The target is an ester cyclase from Ktedonobacterales.

Target sequence: MSIEQKKALVTDYVERVWNHADLAALDELTTDTFRYYLGGQPGRDHEQMRQLITMLHTAFPDWRVEIVEMVAEANTVVIRWQGDVTHLGPFQGIAATGKHIAVNGINMYHIREGKIEAEWEQTHTLGMLEQMGVLPPGQDKPARI

Starting binder: LKELSIKLPQLLDREEILETMLDALQSYLAGAGGKDAAMYRRMIAEVEAKLAVVRRQIGETEAAIARREAEERRQ

Folding the sequences together gives this model.
């Protein structure tokens, strides 16, 4: 599989699985041993990933992200992504706020035998909470004590 | 069981949200005075109460998973 084909695989996965909640595409595009990792949390298997995708689209029915940068080497692909979503359902114990949320993050993918075997995500949780209004606006952030 | 394996990640996600809120509020309190300090203390108490509930649920769920796995090894 060429570097271009690996990039196309990740692009297809983001569009179908994350943006369209296509759970059949999750099975098609990932290995049997696939794990998804969010920050330092334990890895999610396929069933746990399906539940995450379903919850995400319940909380943000307009969830859609754009890949703004992508690099690949060997069997590793890294993307930087961003989007604007609307908080219209429950998210991790937070009731819908109706707020527009700017989201962004970085995901790393390992590819094996033409499929995604692992996905790691880092996202800006504090920024999401501030935009949802469940925290007051950050005070004196430049002080960085 | 399947139900427990779905429940645990959801609880861990909620715990992380609450921990992020707590860390932010504690930092805000350290720089605050007067009525802002009182507000942050009230919010911290609410988050701590919710965090205690979620942590208990995590412990119960982890224990249930461990019991099921031990039973399966015996069989």
């Amino acid at each position: 599989m060429s570097i271009e084909q690996k990039k196309a695989l990740v692009t297809d996965y983001v569009e179908r699985v994350w943006n369209h909640a296509d759970l059949a595409a999750l099975d098609e595009l990932t290995t049997d041993t696939f794990r998804y990792y969010l920050g330092g949390q334990p890895g999610r298997d396929h069933e746990q990933m399906r539940q995450l995708i379903t919850m995400l689209h319940t909380a943000f029915p307009d969830w859609r992200v754009e890949i703004v940068e992508m690099v690949a080497e060997a069997n590793t692909v890294v993307i930087r992504w961003q989007g604007d979503v609307t908080h219209l359902g429950p998210f991790q114990g937070i009731a819908a706020t109706g707020k527009h949320i700017a989201v962004n993050g970085i995901n790393m993918y390992h590819i094996r035998e033409g499929k995604i075997e692992a996905e790691w995500e880092q996202t800006h949780t504090l920024g999401m909470l501030e935009q949802m209004g469940v925290l007051p606006p950050g005070q004196d952030k430049p002080a960085r004590i | 069981l399947k139900e427990l394996s779905i429940k645990l990640p959801q609880l861990l996600d909620r715990e992380e949200i609450l921990e992020t809120m707590l860390d932010a509020l504690q930092s805000y309190l350290a720089g605050a005075g007067g009525k802002d300090a009182a507000m942050y203390r009230r919010m911290i108490a609410e988050v701590e109460a919710k965090l205690a509930v979620v942590r208990r649920q995590i412990g119960e769920t982890e224990a249930a998973i461990a019991r099921r796995e031990a039973e399966e090894r015996r069989q």

All structures and outcomes here come from computer prediction, and none has been measured in an experiment.

The first candidate, Y28H, replaces a tyrosine in the binder's first helix that hydrogen-bonds to the target's Glu130 and lies against Pro136 and Gly138. It underperforms the starting design in silico and cannot be placed reliably on the target. Histidine is shorter and probably cannot reach Glu130 while also covering the proline.

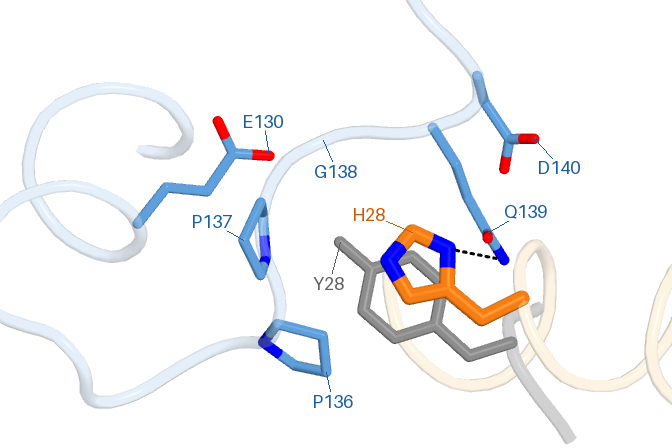
Y28H near the target's Glu130 and Pro136 to Asp140, with the old side chain gray, the new one orange and target residues blue. Dashes in these pictures mark polar contacts in a single prediction; the description keeps to bonds found in a majority of the models.

P9A+I17W changes two residues along the same helix. Pro9 rests on the target's Gln48, and Ile17 sits against its Gln92 and Leu129. This pair also underperforms, with no dependable binding geometry. Tryptophan may be too bulky for the space, or alanine may offer too little surface.

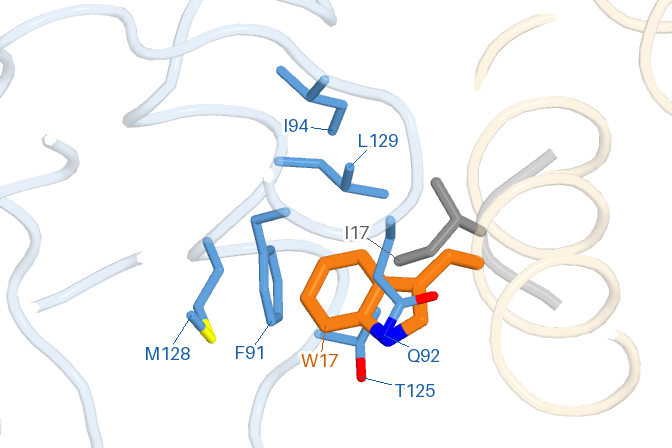
I17W with the target's Phe91, Gln92, Ile94 and Leu129.

In I6H+R14N, the outgoing isoleucine meets the target's Glu47 and Gln51, and the arginine leans on its Gln92. The computed result is worse than the parent, still the starting design, and the placement is uncertain. Losing isoleucine's nonpolar cover is a plausible cause, though the two changes cannot be separated.

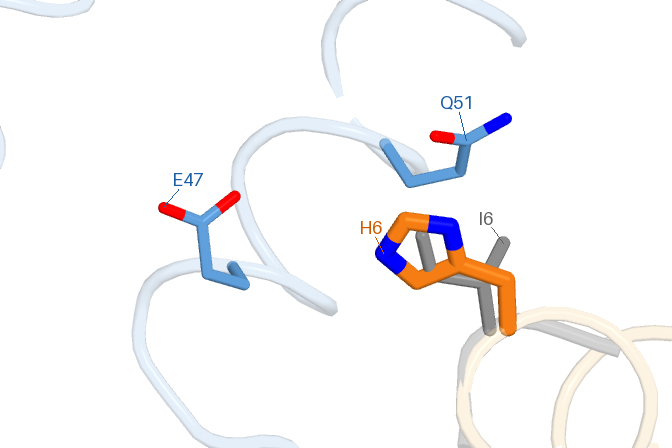
I6H beside the target's Glu47 and Gln51.

Next comes D13F+A24I. The binder's Asp13 forms a salt bridge with the target's Arg44 and hydrogen bonds with Gln41 and Gln92, while Ala24 only grazes the target's Leu126 and Leu135. The candidate underperforms in silico, without a trustworthy pose. Phenylalanine cannot replace those polar interactions, and isoleucine may add crowding.

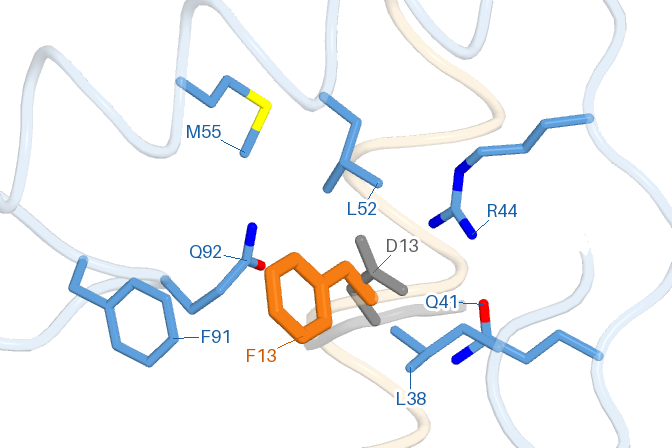
D13F among the target's Gln41, Arg44, Gln92 and their neighbors.

R14S shortens the binder arginine that lies along the target's Gln92. It outperforms the parent in silico and is carried forward. Ser14 makes only light contact with Gln92 and Gly93, so the contacts do not explain the gain, but a long side chain appears dispensable here.

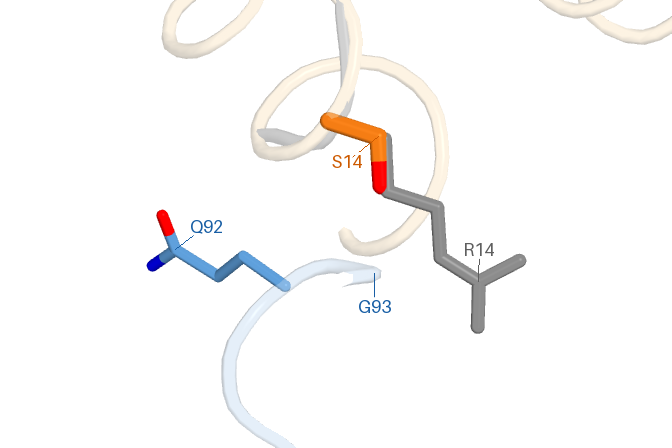
R14S next to the target's Gln92 and Gly93.

S5N+I17N+L25W alters Ser5, which has a backbone hydrogen bond with the target's Gln48; Ile17, against its Gln92 and Leu129; and Leu25, against its Leu135. The prediction falls far below the parent and settles on no clear pose. A polar amide beside Leu129 and a large ring beside Leu135 could each disturb the nonpolar fit.

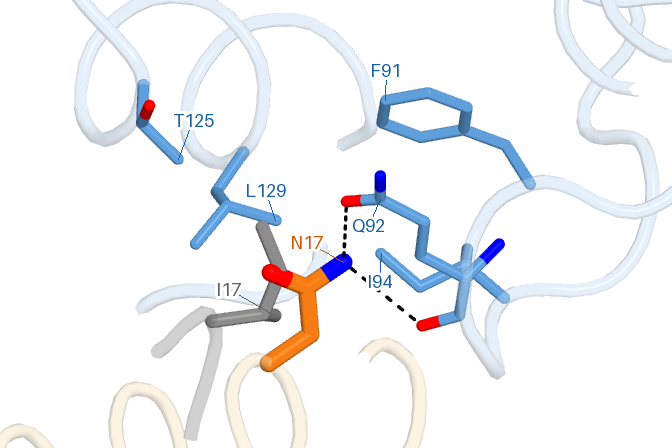
I17N with the target's Phe91, Gln92, Ile94 and Leu129.

P9V+T20I replaces Pro9, which in this parent touches the target's Arg44 and Gln48, and Thr20, which nestles against its Thr125, Leu126 and Leu129. The candidate underperforms. Val9 keeps only Gln48, and Ile20 loses Leu126. The binder's Glu16 comes to rest on Gln41, but its Ser5 and Leu12 lose their links to Gln48 and Pro42, suggesting that the helix shifts slightly.

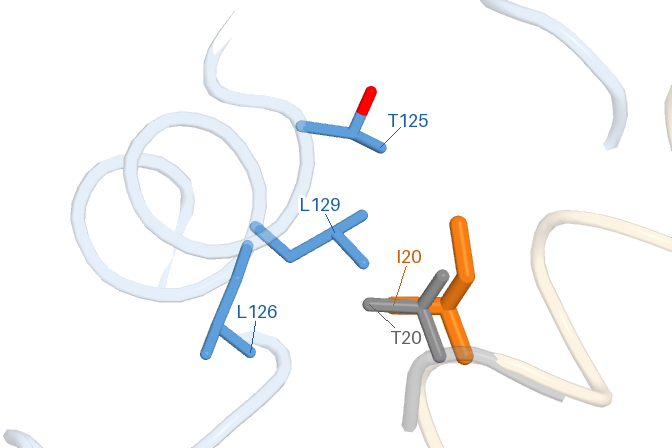
T20I against the target's Thr125, Leu126 and Leu129.

A24R changes only the small binder residue that skims the target's Leu126 and Leu135. In silico it underperforms by a wide margin, and no reliable complex emerges. A long, charged side chain probably has neither room nor a suitable environment between these leucines.

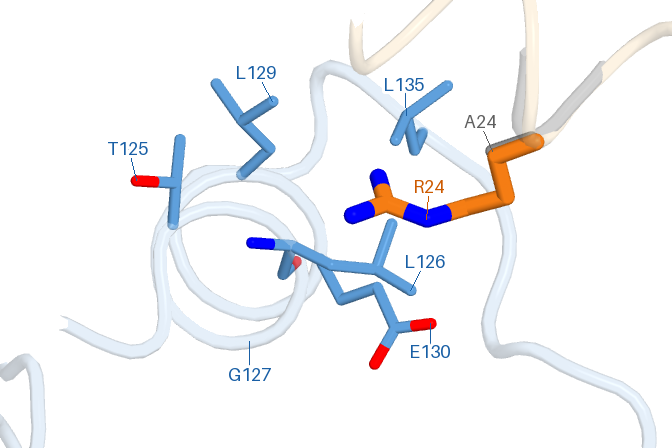
A24R overlaid on the parent's pose, near the target's Leu126, Glu130 and Leu135.

S5K+Y40K puts lysines in place of Ser5, with its backbone hydrogen bond to the target's Gln48, and Tyr40, a second-helix residue that in this parent brushes the target's Pro136. This candidate does much worse than the parent, and its position on the target is unresolved. Such modest contacts hardly explain so large a loss, though the tyrosine may also support the binder's own fold.

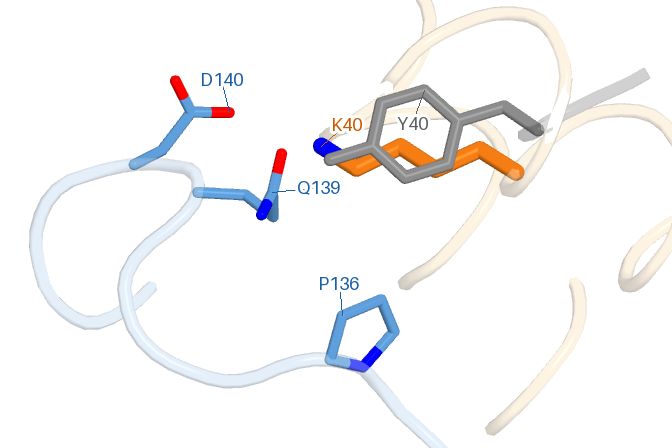
Y40K near the target's Pro136, Gln139 and Asp140.

I17R+A24L revisits the binder's isoleucine at the target's Gln92 and Leu129, and its alanine near Leu126 and Leu135. Again the candidate strongly underperforms, with no credible docking. Arginine brings charge to a largely nonpolar contact, and leucine may overfill position 24, as isoleucine and arginine may have done.

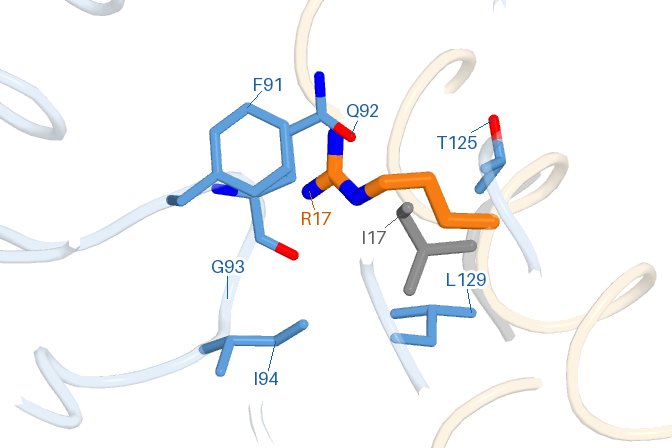
I17R overlaid on the parent's pose, with the target's Phe91 to Ile94, Thr125 and Leu129.

P9N+S14R+T20V replaces Pro9 at the target's Arg44 and Gln48, Ser14 at the edge of its Gln92 and Gly93, and Thr20 at its Thr125, Leu126 and Leu129. The combination underperforms in silico. Arg14 returns to Gln92, Val20 keeps threonine's partners, and the binder's Met21 gains contact with Leu129. Asn9 loses Arg44, as Val9 did, which may contribute, as may undoing the earlier R14S gain.

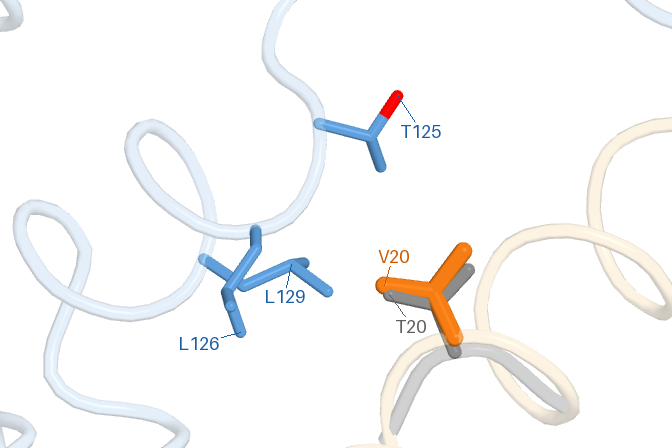
T20V against the target's Thr125, Leu126 and Leu129.

P9A+I17L trims the proline touching the target's Arg44 and Gln48 and swaps the isoleucine at its Gln92 and Leu129 for an isomer. The computed outcome is far worse than the parent, and the pose is indeterminate. Position 17 may be sensitive to branching as well as size, but P9A, shared with the tryptophan candidate, could be responsible both times.

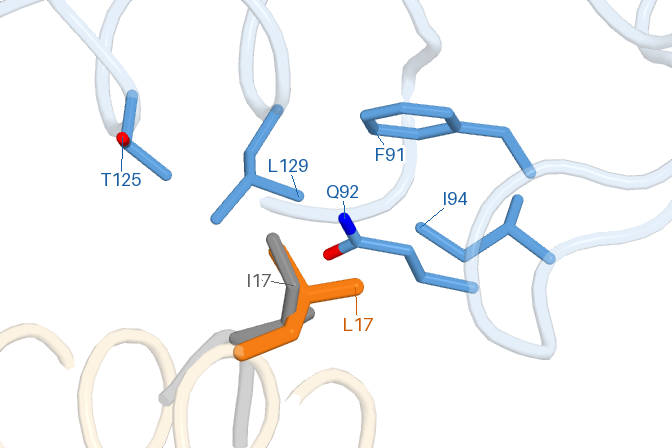
I17L with the target's Phe91, Gln92, Ile94 and Leu129.

K2G+P9F removes the binder's Lys2, which forms a salt bridge with the target's Glu47, and again replaces the proline at Arg44 and Gln48. It outperforms the parent and takes its place. Gly2 scarcely reaches Glu47, whereas Phe9 spreads across the target's Pro42, Gly43, Arg44 and Gln48. The binder's Ser5 now bonds to Gln48 through side chains rather than backbone. The ring's broad cover of this loop is the likeliest benefit, although neither change is tested alone.

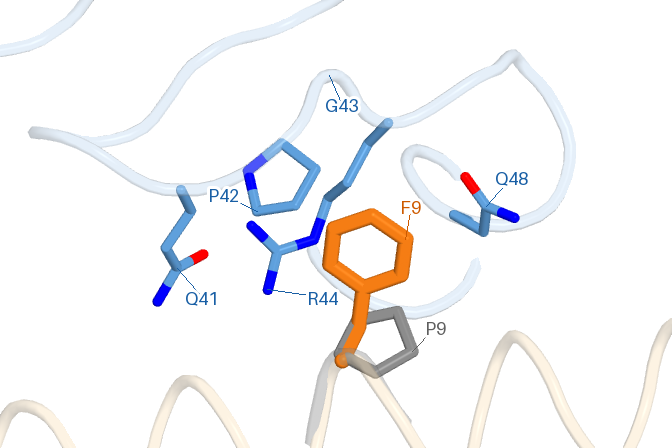
P9F beside the target's Gln41 to Arg44 and Gln48.

In S14R+E15L+A38E, the outgoing serine lightly touches the target's Gln92, and the binder's Glu15 and Ala38 have no lasting contact with the target. This candidate also outperforms in silico, becoming the new parent. Arg14 only grazes Gln92, and Leu15 and Glu38 stay clear of the target, so contacts give no explanation. An effect on the binder's own helices is possible. With serine favored earlier, position 14 shows no consistent preference.

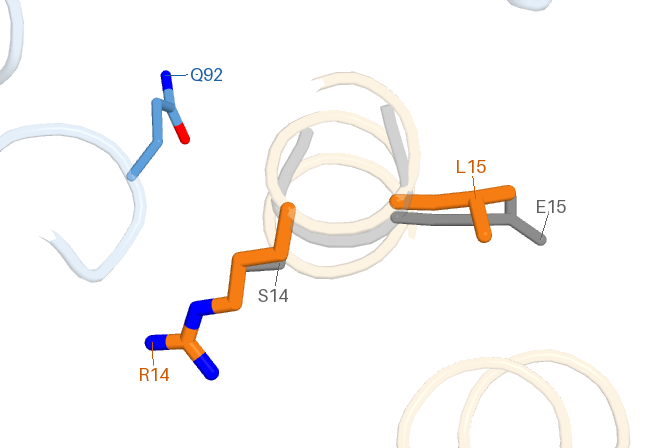
S14R and E15L with the target's Gln92.

E16D+T20V shortens Glu16, here hydrogen-bonded to the target's Thr125, and replaces the threonine against its Thr125, Leu126 and Leu129. The pair outperforms the parent, and both changes are kept. Asp16 bonds to the target's Gln41 instead, while Val20 holds the same partners as threonine. Valine has threonine's shape with a methyl for the hydroxyl, which should suit the leucines. It also appeared in an underperforming candidate, however, so its own contribution is uncertain.

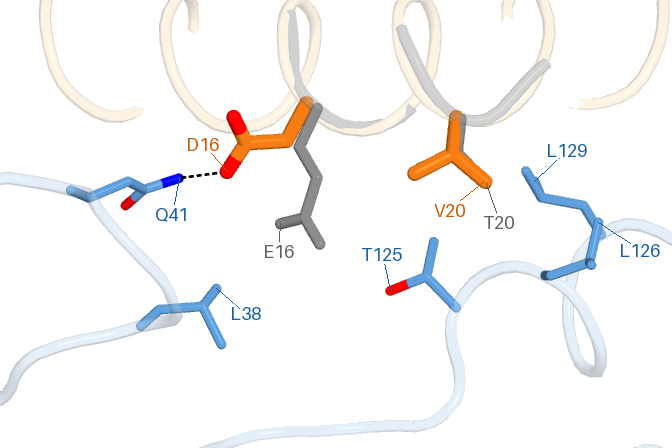
E16D and T20V with the target's Gln41, Thr125, Leu126 and Leu129.

S5G+M43R removes the serine that hydrogen-bonds to the target's Gln48 and a second-helix methionine at the fringe of its Val134 and Pro136. In silico the candidate roughly matches the parent, which is retained. Gly5 keeps only a faint contact with Gln48, and Arg43 bonds to the backbone of Val134. The loss and gain may cancel, or both may matter little.

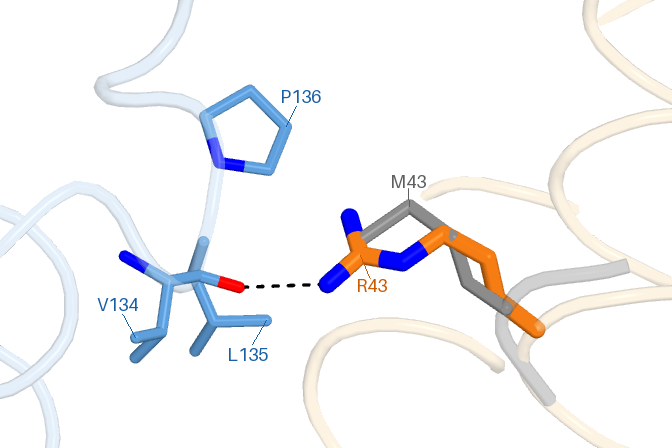
M43R near the target's Val134, Leu135 and Pro136.

M21T replaces the binder methionine lying against the target's Leu135. It underperforms the parent. Thr21 still touches Leu135, so the loss is not one of partners; a shorter, more polar side chain probably covers the leucine less well.

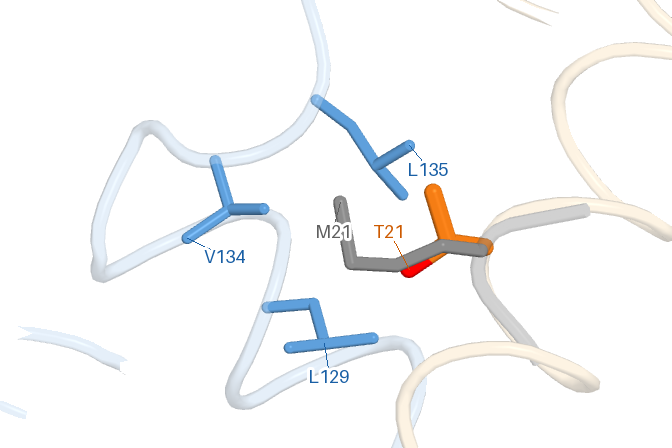
M21T with the target's Leu129, Val134 and Leu135.

F9Y adds a hydroxyl to the binder ring that covers the target's Pro42, Gly43, Arg44 and Gln48. The tyrosine underperforms in silico. It forms hydrogen bonds to the backbone of Pro42 and Gly43 and still lies against Pro42, Arg44 and Gln48. Those bonds may not repay the cost of taking the hydroxyl out of water, or they may pull the ring from its best position.

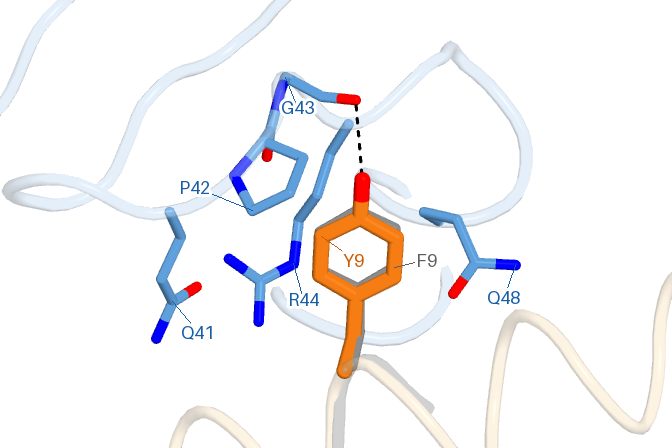
F9Y beside the target's Gln41 to Arg44 and Gln48.

D13E+I17F enlarges both Asp13, which bonds to the target's Gln41, pairs with Arg44 and touches Gln92, and Ile17, which meets Gln92 and Leu129. The candidate underperforms by a large margin. Glu13 keeps the salt bridge and bonds to Gln92, while Phe17 reaches further, to the target's Phe91, Ile94 and Thr125, and the binder's Met21 gains Leu129. Yet positions 13 and 16 both lose their hydrogen bonds to Gln41. The larger side chains may push the helix away from that residue.

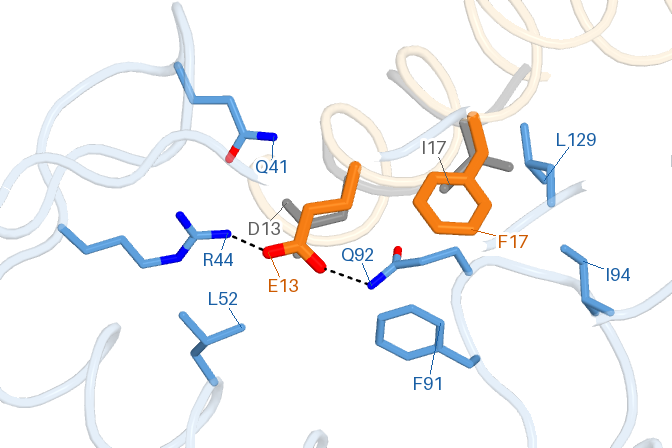
D13E and I17F with the target's Gln41, Arg44, Phe91, Gln92, Ile94 and Leu129.

The best design overall is the parent established by E16D+T20V. It differs from the start by K2G+P9F+E15L+E16D+T20V+A38E, position 14 having returned to arginine. It far outperforms the starting design in silico, and its interface is predicted with confidence.

Final binder: LGELSIKLFQLLDRLDILEVMLDALQSYLAGAGGKDAEMYRRMIAEVEAKLAVVRRQIGETEAAIARREAEERRQ

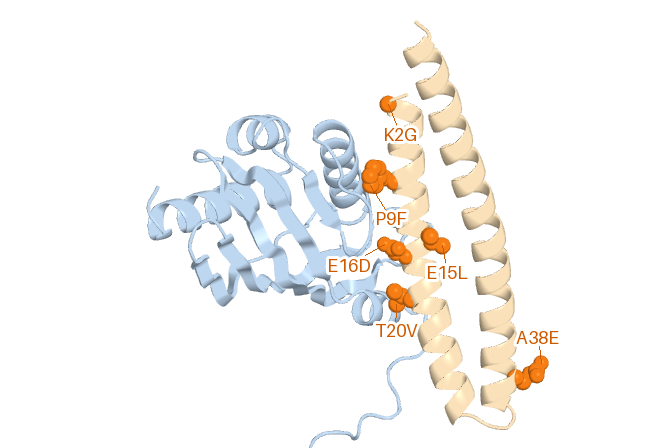
The whole final complex, with the target pale blue, the binder pale orange and the side chains that differ from the start as orange spheres.

The predictions favor a binder whose first helix carries most of the interface. Near its beginning, Ile6 meets the target's Gln51, and Phe9 and Leu12 cover the loop around the target's Pro42. Phenylalanine is preferred to tyrosine at position 9, and candidates with alanine, valine or asparagine there all underperform. In the middle, the favored design has short acids: Asp13 pairs with the target's Arg44, and both Asp13 and Asp16 hydrogen-bond to its Gln41.

Further along, the target's Leu126, Leu129 and Leu135 appear to call for closely fitted nonpolar side chains, supplied by the binder's Ile17, Val20, Met21 and Leu25, with a small alanine at 24. Every candidate that replaces Ile17 underperforms, though always alongside other changes. Tyrosine is favored over histidine at 28, where it bonds to the target's Glu130 and shares Pro136 with the binder's Tyr40. Positions 2, 14 and 43 seem more forgiving.

The predictions argue against bulk or charge at 17 and 24, threonine at 21, and changes that give up the bonds to the target's Gln41. They also caution against judging a change by the contacts it adds, since the candidates with Tyr9 and Phe17 both make new ones and still underperform.